# Mutating an antibody Fv against a carboxymuconolactone decarboxylase family protein

The target is a carboxymuconolactone decarboxylase family protein from the Terrabacteria group, possibly a single domain of it: MTDKTRSIVTISSLISGGNLEQLDHHLQFAKQNGVTKEEVADIITHLAFYVGWPKAWSAFNKAKDIWK

The starting Fv, with its heavy chain (HC) and light chain (LC) each numbered sequentially: VH: QVQLVQSGPEVKKPGASVKVSCKASGYTSSYGFFSWVRQAPGQGLEWLGWIDLGDGFANYAQKFQGRVTMTTDTSTSTASMELRSLRSDDTAVYYCARVNLRIDLDLETMDGAHLDPWGQGTLVTVSS VL: DIQMTQSPVSLSASVGDRVTITCRASQSILSALNWYQQKPGRAPKLLIYYTSKLFTGGPSRFSGRGSETEFSLTISSLQPEDFATYYCQQHYGTTATFGQGTKLEIK

Computed backbone of the complex, before any changes:
Amino acid sequence: MTDKTRSIVTISSLISGGNLEQLDHHLQFAKQNGVTKEEVADIITHLAFYVGWPKAWSAFNKAKDIWK
Amino acid sequence: QVQLVQSGPEVKKPGASVKVSCKASGYTSSYGFFSWVRQAPGQGLEWLGWIDLGDGFANYAQKFQGRVTMTTDTSTSTASMELRSLRSDDTAVYYCARVNLRIDLDLETMDGAHLDPWGQGTLVTVSS
Amino acid sequence: DIQMTQSPVSLSASVGDRVTITCRASQSILSALNWYQQKPGRAPKLLIYYTSKLFTGGPSRFSGRGSETEFSLTISSLQPEDFATYYCQQHYGTTATFGQGTKLEIK
């Protein structure tokens, strides 16, 4: 498993569980590991249908600041 | 521009099953979501569920859990729903609709999911 | 499930009138509220999404506002083509629900 793939798995788990404290750190780490702005938008869009809009919205608000 | 074209009207007896199809034209994607919505004569809109076009996973409204199955065929860009154990109160127009959710990190916007476009509707009549 | 309650159930108004239709959610849905217009014999059409965003090509006389649990759709100057039924819809969770609808009749 690449560092990028591991980061995608980690942020998906944290978004689904609503673990906002750790999410900020791991979104930053995912960016460093090569998750692009387009990719994180796609990840959050997909997750919204499975975890609900509120958890996706929380992730979006962190991602928009990190991928500036 | 995407258009959704649905299969033709159906007449069924109580206890039977019906399958309604919805084909997307002018747009194909391995990723996206479709919802099914019905409307009994003179009644409001009732959501049945959505299906993930990419992997065929579906999420059903609790009222229909156990009676409805949604499927996809990505080779023909077609979504289908099957409603089983039909009753007379299942008489309705059944619509498919594409689910849109857009995130724009540059504009800092995330809009809620909404339905556009809609298919033309498929009348299903359940009578003895 | 999140229940959506529209009022009024039906409304009669004259061309040129200002019309407001309301929608209440049983719990906060933030701004995840859409409005659809349906004319007799036709499929619904998206009119407003995300509380206040007018769908492309929609008439500017339509506006939406609200947040959390209370939402409204306003037609600033009613036109004959606005005769229709209007539905609010939430998609806040993993499921969706519609309001009961408001039938707008032209006097």
């Amino acid at each position: 498993m690449t560092d990028k793939t591991r980061s995608i798995v980690t942020i998906s788990s944290l978004i689904s569980g609503g673990n906002l404290e750790q999410l900020d750190h791991h979104l930053q780490f995912a960016k460093q590991n090569g998750v692009t702005k387009e990719e994180v938008a796609d990840i959050i869009t997909h997750l919204a249908f499975y975890v609900g809009w509120p958890k996706a919205w929380s992730a979006f608000n962190k991602a928009k600041d990190i991928w500036k | 521009q995407v258009q959704l074209v649905q299969s033709g009207p159906e007449v069924k007896k109580p206890g039977a099953s019906v399958k309604v199809s919805c084909k997307a034209s002018g747009y194909t994607s391995s990723y996206g979501f479709f919802s099914w919505v019905r409307q009994a004569p003179g009644q409001g809109l009732e959501w049945l569920g959505w299906i993930d076009l990419g992997d065929g996973f579906a999420n059903y409204a609790q009222k229909f859990q156990g009676r409805v199955t949604m499927t996809t065929d990505t080779s023909t860009s077609t979504a289908s729903m099957e409603l089983r154990s039909l009753r007379s109160d299942d008489t309705a127009v059944y619509y498919c609709a594409r689910v849109n959710l857009r995130i724009d990190l540059d504009l800092e916007t995330m809009d809620g999911a909404h339905l556009d476009p809609w298919g033309q509707g498929t009348l299903v009549t359940v009578s003895s | 499930d999140i229940q959506m309650t529209q009022s009024p159930v039906s409304l009669s108004a004259s061309v040129g009138d200002r019309v407001t239709i309301t929608c209440r959610a049983s719990q906060s849905i933030l701004s995840a509220l859409n409005w659809y217009q349906q004319k007799p014999g036709r499929a619904p059409k998206l009119l407003i999404y995300y509380t206040s965003k007018l769908f492309t090509g929609g008439p500017s006389r339509f506006s939406g506002r609200g947040s959390e649990t209370e939402f409204s759709l306003t037609i600033s100057s009613l036109q004959p083509e606005d005769f229709a039924t209007y539905y609010c819809q939430q998609h806040y969770g993993t499921t969706a629900t519609f309001g009961q609808g408001t039938k707008l009749e032209i006097k």

All structures and binding effects described here are computed, and none has been measured.

## 1. HC G112->Y / LC T94->I

HC G112 in CDR-H3 only grazes target W53, while LC T94 in CDR-L3 rests on target Y50 and V51. What happens when both become more hydrophobic?

The pair comes out behind in the prediction and is dropped. HC Y112 packs on W53, but LC I94 keeps only Y50. The lost V51 contact or the strain of replacing a flexible glycine could be responsible; the two mutations are not separated.

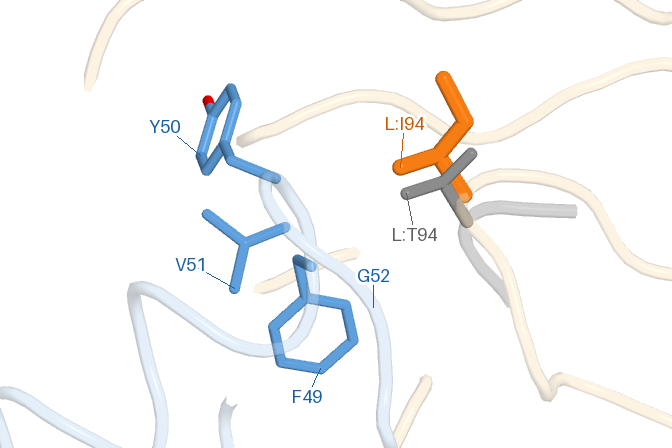
LC T94->I near target F49, Y50, V51 and G52, with the old side chain gray, the new one orange and target residues blue. Each close-up shows one of several predicted models, with close polar atoms joined by dashes; some don't hold up in repeat predictions, and the text doesn't count them.

## 2. LC Y92->H

LC Y92 in CDR-L3 packs on target W53 and P54 and forms a backbone-to-backbone hydrogen bond with W53. How does a smaller ring fare?

Predicted affinity is about the same, so the parent stays. Histidine preserves all these contacts, and HC L101 also reaches W53. A bond between backbones needs no particular side chain, which probably explains the tolerance.

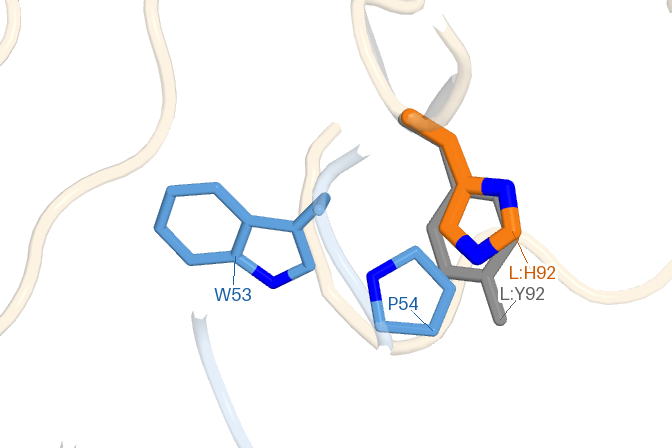
LC Y92->H beside target W53 and P54.

## 3. LC T94->K

LC T94 lies against target Y50 and V51. What does a long, positively charged side chain do here?

The predicted effect is neutral, and threonine is retained. Lysine still touches both residues, plausibly using its hydrocarbon stem while the charged tip stays in water.

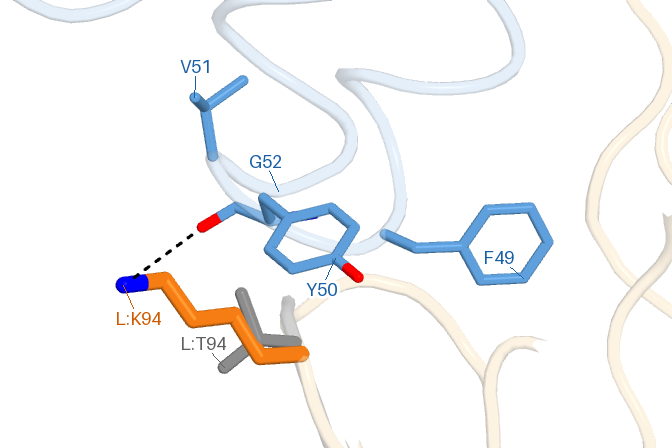
LC T94->K with target F49, Y50, V51 and G52.

## 4. HC F33->L

HC F33 in CDR-H1 contacts the aromatic pair F49 and Y50 on the target. Can leucine stand in for it?

Predicted affinity is lower, and the parent is kept. Leucine holds on to F49 but loses Y50. Hydrophobic character alone seems insufficient: the broad phenyl ring is probably needed to span both target residues.

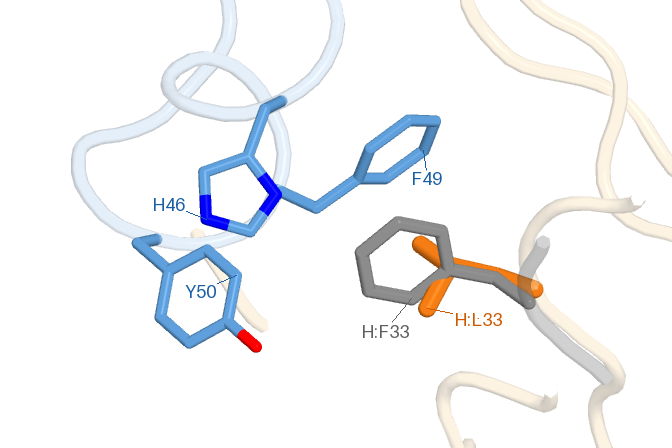
HC F33->L near target H46, F49 and Y50.

## 5. HC D52->N

HC D52 in CDR-H2 hydrogen-bonds to target Y50. Does removing its charge matter?

The prediction is essentially level, so aspartate stays. Asparagine has a similar shape and makes the hydrogen bond too, suggesting that the polar contact matters more than the negative charge.

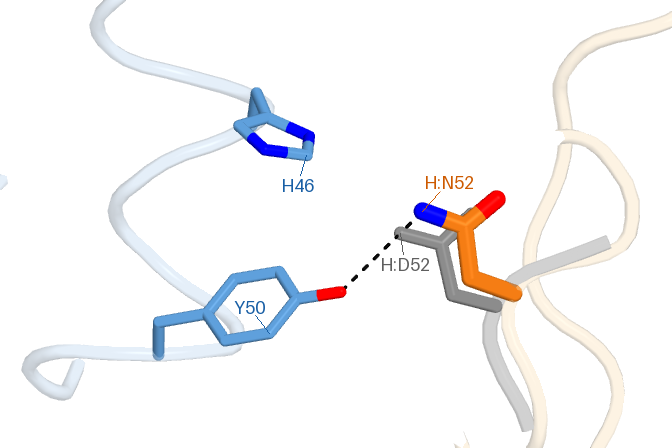
HC D52->N beside target H46 and Y50.

## 6. HC T109->N

HC T109 in CDR-H3 makes only glancing contact with target F60. What follows from changing it to asparagine?

Predicted affinity hardly moves, and the mutation is set aside. Asparagine is just as marginal to F60, so trading small polar residues here probably leaves the interface much as it was.

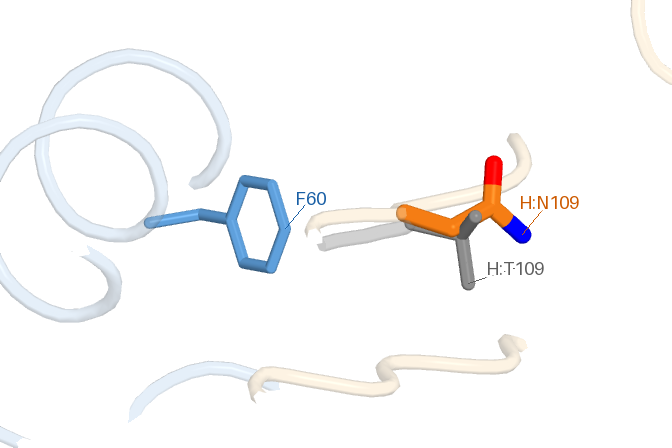
HC T109->N near target F60.

## 7. HC Y31->R

HC Y31 in CDR-H1 leans on target H46. How does arginine compare?

The two are about even in the prediction, and the parent is unchanged. Arginine finds no stable partner on the target. Since giving up the H46 contact has no clear cost, that contact probably contributes little.

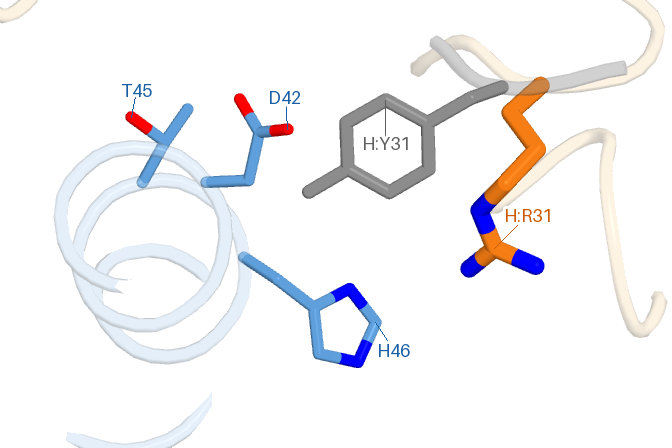
HC Y31->R near target D42, T45 and H46.

## 8. HC D111->S

HC D111 in CDR-H3 only brushes target W53. What is the effect of a small, uncharged replacement?

No clear change is predicted, so aspartate remains. Serine is equally peripheral. Elsewhere, LC H91 gains contact with W53 and HC I103 loses target T45, shifts that may offset each other or simply be minor.

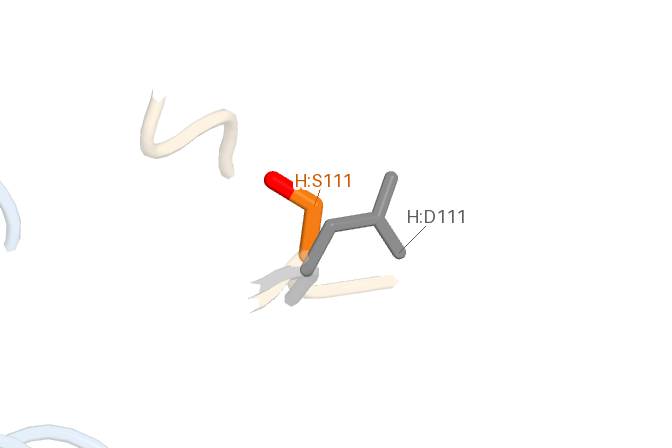
HC D111->S, with no target residue close enough to be drawn.

## 9. HC D104->W

HC D104 sits in CDR-H3 between two residues that pack on the target, yet it scarcely meets target F60 itself. What does a large aromatic do here?

The predicted effect is negative, and tryptophan is rejected. It makes no lasting target contact. HC L101 gains W53, but the salt bridge from HC D106 to target K37 disappears. The bulky substitution may disturb the loop conformation that positions that bridge.

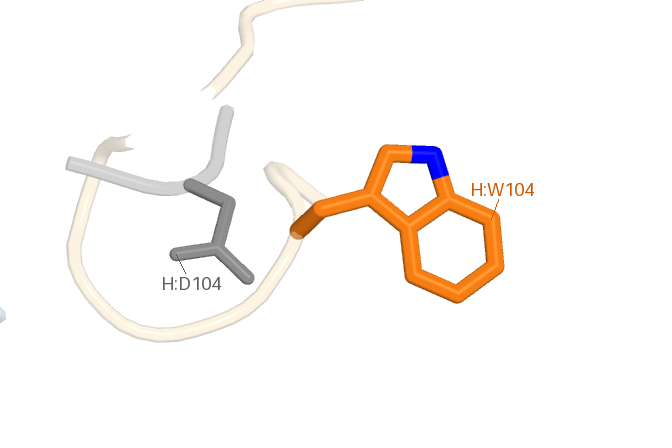
HC D104->W, with no target residue near enough to appear.

## 10. HC F57->I / HC M110->I

HC F57 in CDR-H2 packs on target Y50, and HC M110 in CDR-H3 on target A56, W57 and F60. How do isoleucines perform at both sites?

This variant falls behind the parent in the prediction and is discarded. HC I57 still meets Y50, while HC I110 trades A56 for W53. HC L101 and LC H91 also gain W53. The contacts do not explain the loss; a missing ring at 57 or an awkward branched shape at 110 could each contribute.

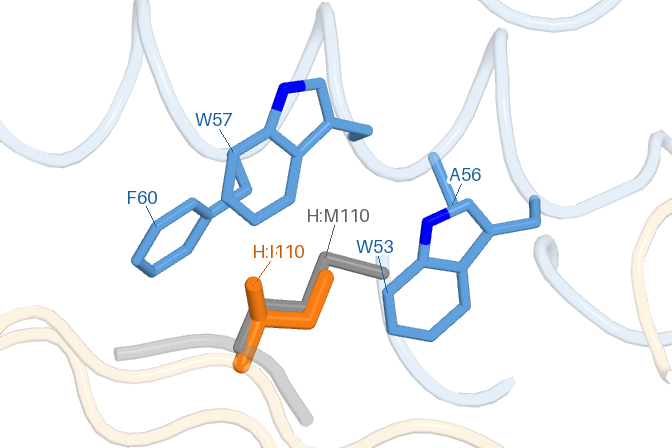
HC M110->I among target W53, A56, W57 and F60.

## 11. HC Y31->S / LC Y92->V

HC Y31 touches target H46. LC Y92 packs on target W53 and P54 and bonds to the W53 backbone. What happens when both rings go?

Predicted affinity holds roughly steady, and the parent stays. Serine has no persistent contact, whereas valine preserves the packing and the backbone bond. HC L101 and LC A32 gain W53, HC M110 gains target I44, and LC T94 loses target V51. In line with steps 2 and 7, neither tyrosine appears essential.

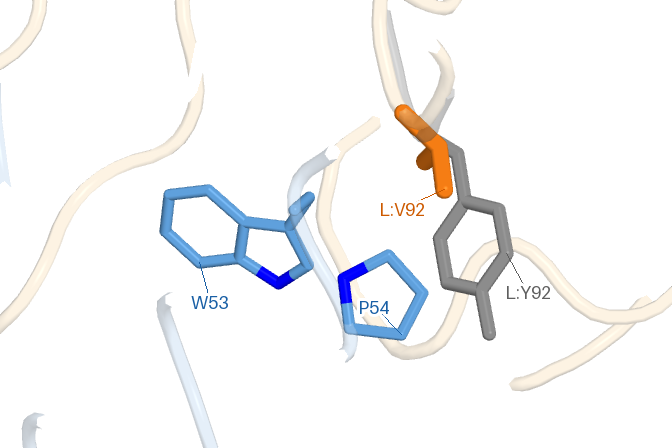
LC Y92->V beside target W53 and P54.

## 12. HC I103->W / HC E108->Y

In CDR-H3, HC I103 nestles among target A41, I44, T45 and F60, and HC E108 lies against target K64. What comes of making both aromatic?

The predicted effect is negative, so neither is adopted. The complex cannot be modelled with confidence, leaving the new contacts unknown. Tryptophan may be too large for the space isoleucine fills, although the tyrosine could also be responsible.

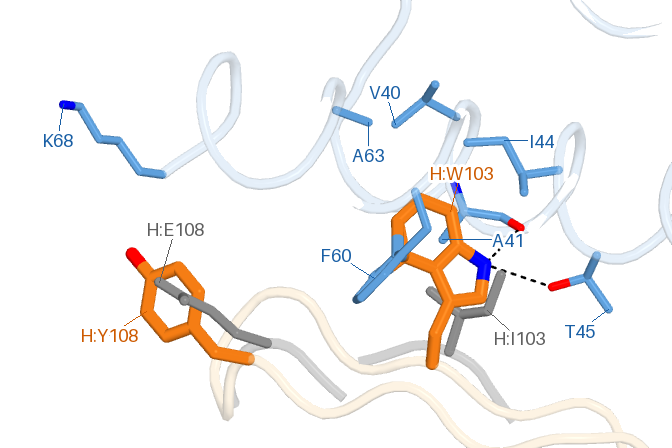
HC I103->W / HC E108->Y with target residues including A41, I44, T45, F60 and A63.

## 13. HC D52->Y / HC L101->I

HC D52 hydrogen-bonds to target Y50, and HC L101 in CDR-H3 covers target T45 and F49. How does the design respond to a ring at one site and shifted branching at the other?

It comes out behind in the prediction, and the parent is retained. HC I101 keeps its partners and adds W53. HC Y52 packs on target H46 instead of bonding to Y50, and HC F33 and HC W50 lose Y50 as well. Disruption around Y50 is the likeliest cause, though neither mutation is tested alone.

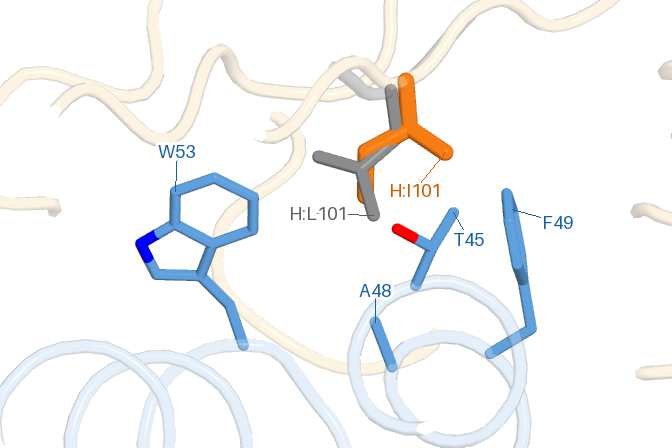
HC L101->I among target T45, A48, F49 and W53.

## 14. HC Y31->T / HC I103->M

HC Y31 rests on target H46, while HC I103 contacts target A41, I44, T45 and F60. What do threonine and methionine change?

The prediction shows little difference, and the pair is not kept. Threonine makes no steady contact, methionine reaches the same residues as isoleucine, and HC L101 gains W53. A flexible hydrophobic chain of similar volume apparently suits position 103.

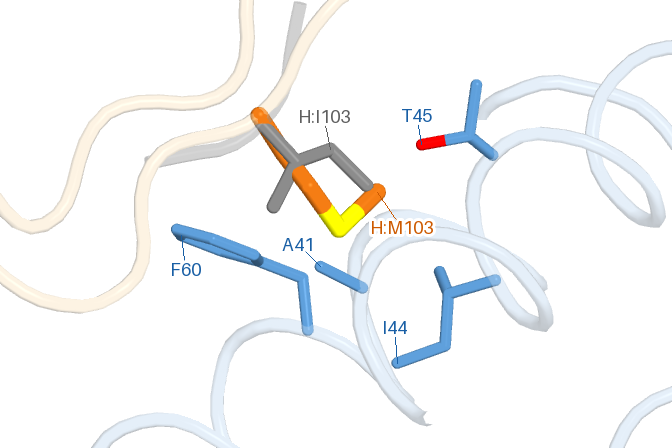
HC I103->M among target A41, I44, T45 and F60.

## 15. HC F57->Y

HC F57 lies against target Y50. Does adding a hydroxyl make a difference?

The predicted effect is neutral, so phenylalanine stays. Tyrosine packs on Y50 too, with no new hydrogen bond to the target. The shared ring probably does the work.

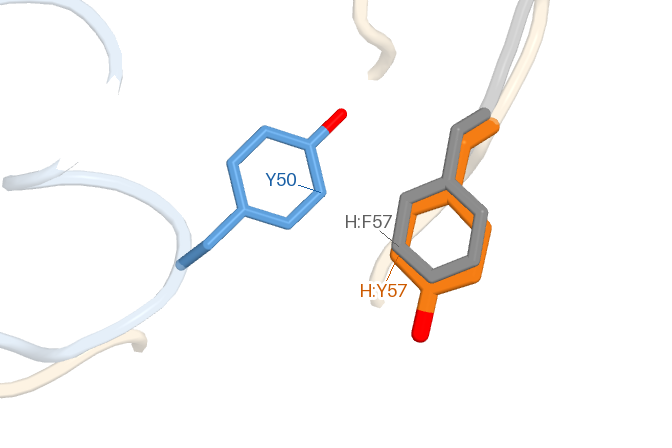
HC F57->Y beside target Y50.

## 16. HC M110->A

HC M110 extends to target A56, W57 and F60. What happens when it is cut back to a methyl group?

Predicted affinity is higher, and this design becomes the parent. Alanine packs on target W53 and F60, HC L101 gains W53, and HC I103 loses target T45. The contacts alone do not account for the gain, since HC L101 also reaches W53 in variants that bring no benefit. A small residue may let the loop settle against the target's aromatics more comfortably than methionine or isoleucine does.

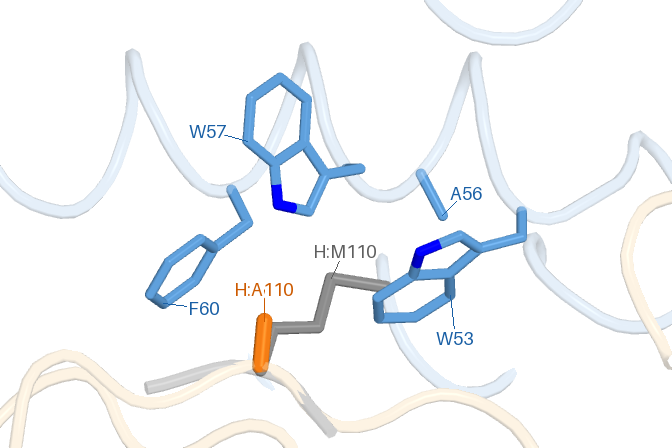
HC M110->A with target W53, A56, W57 and F60.

## 17. HC D106->E / LC A32->V

HC D106 in CDR-H3 forms a salt bridge with target K37, and LC A32 in CDR-L1 is at the fringe of target W53. How does enlarging both affect the parent carrying HC A110?

The pair comes out ahead in the prediction, and both mutations are carried forward. Glutamate maintains the bridge, valine packs on W53, and HC I103 now reaches W53 too. Fuller enclosure of the tryptophan may help, as may glutamate's longer reach, but the credit cannot be divided.

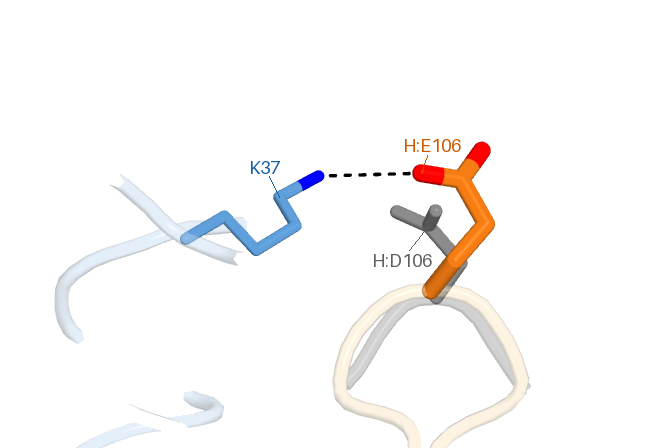
HC D106->E beside target K37.

## 18. HC V99->L

HC V99 in CDR-H3 contacts target F49. What does one more carbon do in the current parent?

The predicted effect is positive, and leucine is kept. It still packs on F49, while HC D52 adds packing against target Y50. The longer side chain probably fills the space beside F49 more snugly.

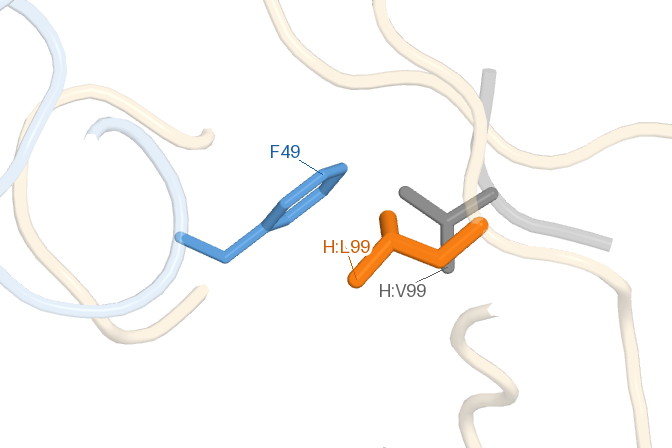
HC V99->L beside target F49.

## The resulting design and what the target wants

The best design combines HC V99->L / HC D106->E / HC M110->A / LC A32->V. It comes out far ahead of the start in the prediction, with a confidently modelled interface.

Its sequence is: VH: QVQLVQSGPEVKKPGASVKVSCKASGYTSSYGFFSWVRQAPGQGLEWLGWIDLGDGFANYAQKFQGRVTMTTDTSTSTASMELRSLRSDDTAVYYCARLNLRIDLELETADGAHLDPWGQGTLVTVSS VL: DIQMTQSPVSLSASVGDRVTITCRASQSILSVLNWYQQKPGRAPKLLIYYTSKLFTGGPSRFSGRGSETEFSLTISSLQPEDFATYYCQQHYGTTATFGQGTKLEIK

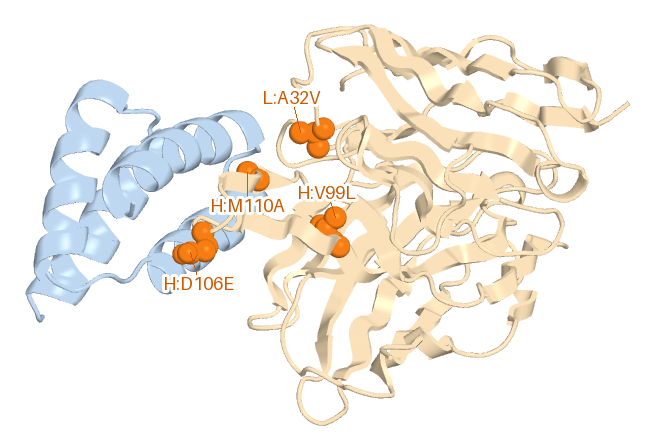
The final complex, with the target pale blue, the binder pale orange and the side chains that differ from the start as orange spheres.

The predictions favor close hydrophobic packing around the target's aromatic residues. At target F49 and Y50, they favor a ring at HC 33 and leucine at HC 99, supported by HC W50, phenylalanine or tyrosine at HC 57, and a compact hydrogen-bonding aspartate or asparagine at HC 52.

Target W53 is enclosed by HC L101, HC I103, HC A110, LC V32 and LC Y50, which also hydrogen-bonds to it. Small size is favored at HC 110, while LC 92 keeps its backbone bond to W53 with varied side chains. Aliphatic residues at HC 103 and 105 cover the helical surface around target A41 and F60, and an acidic residue at HC 106 pairs with target K37.

HC 31, 109 and 111 tolerate the substitutions tried but offer no predicted gain. The predictions argue against losing contact with target Y50 or the bridge to K37, and against tryptophan at HC 104. Large aromatics at HC 52, 103, 108 and 112 also call for caution, though each was tried only alongside another mutation.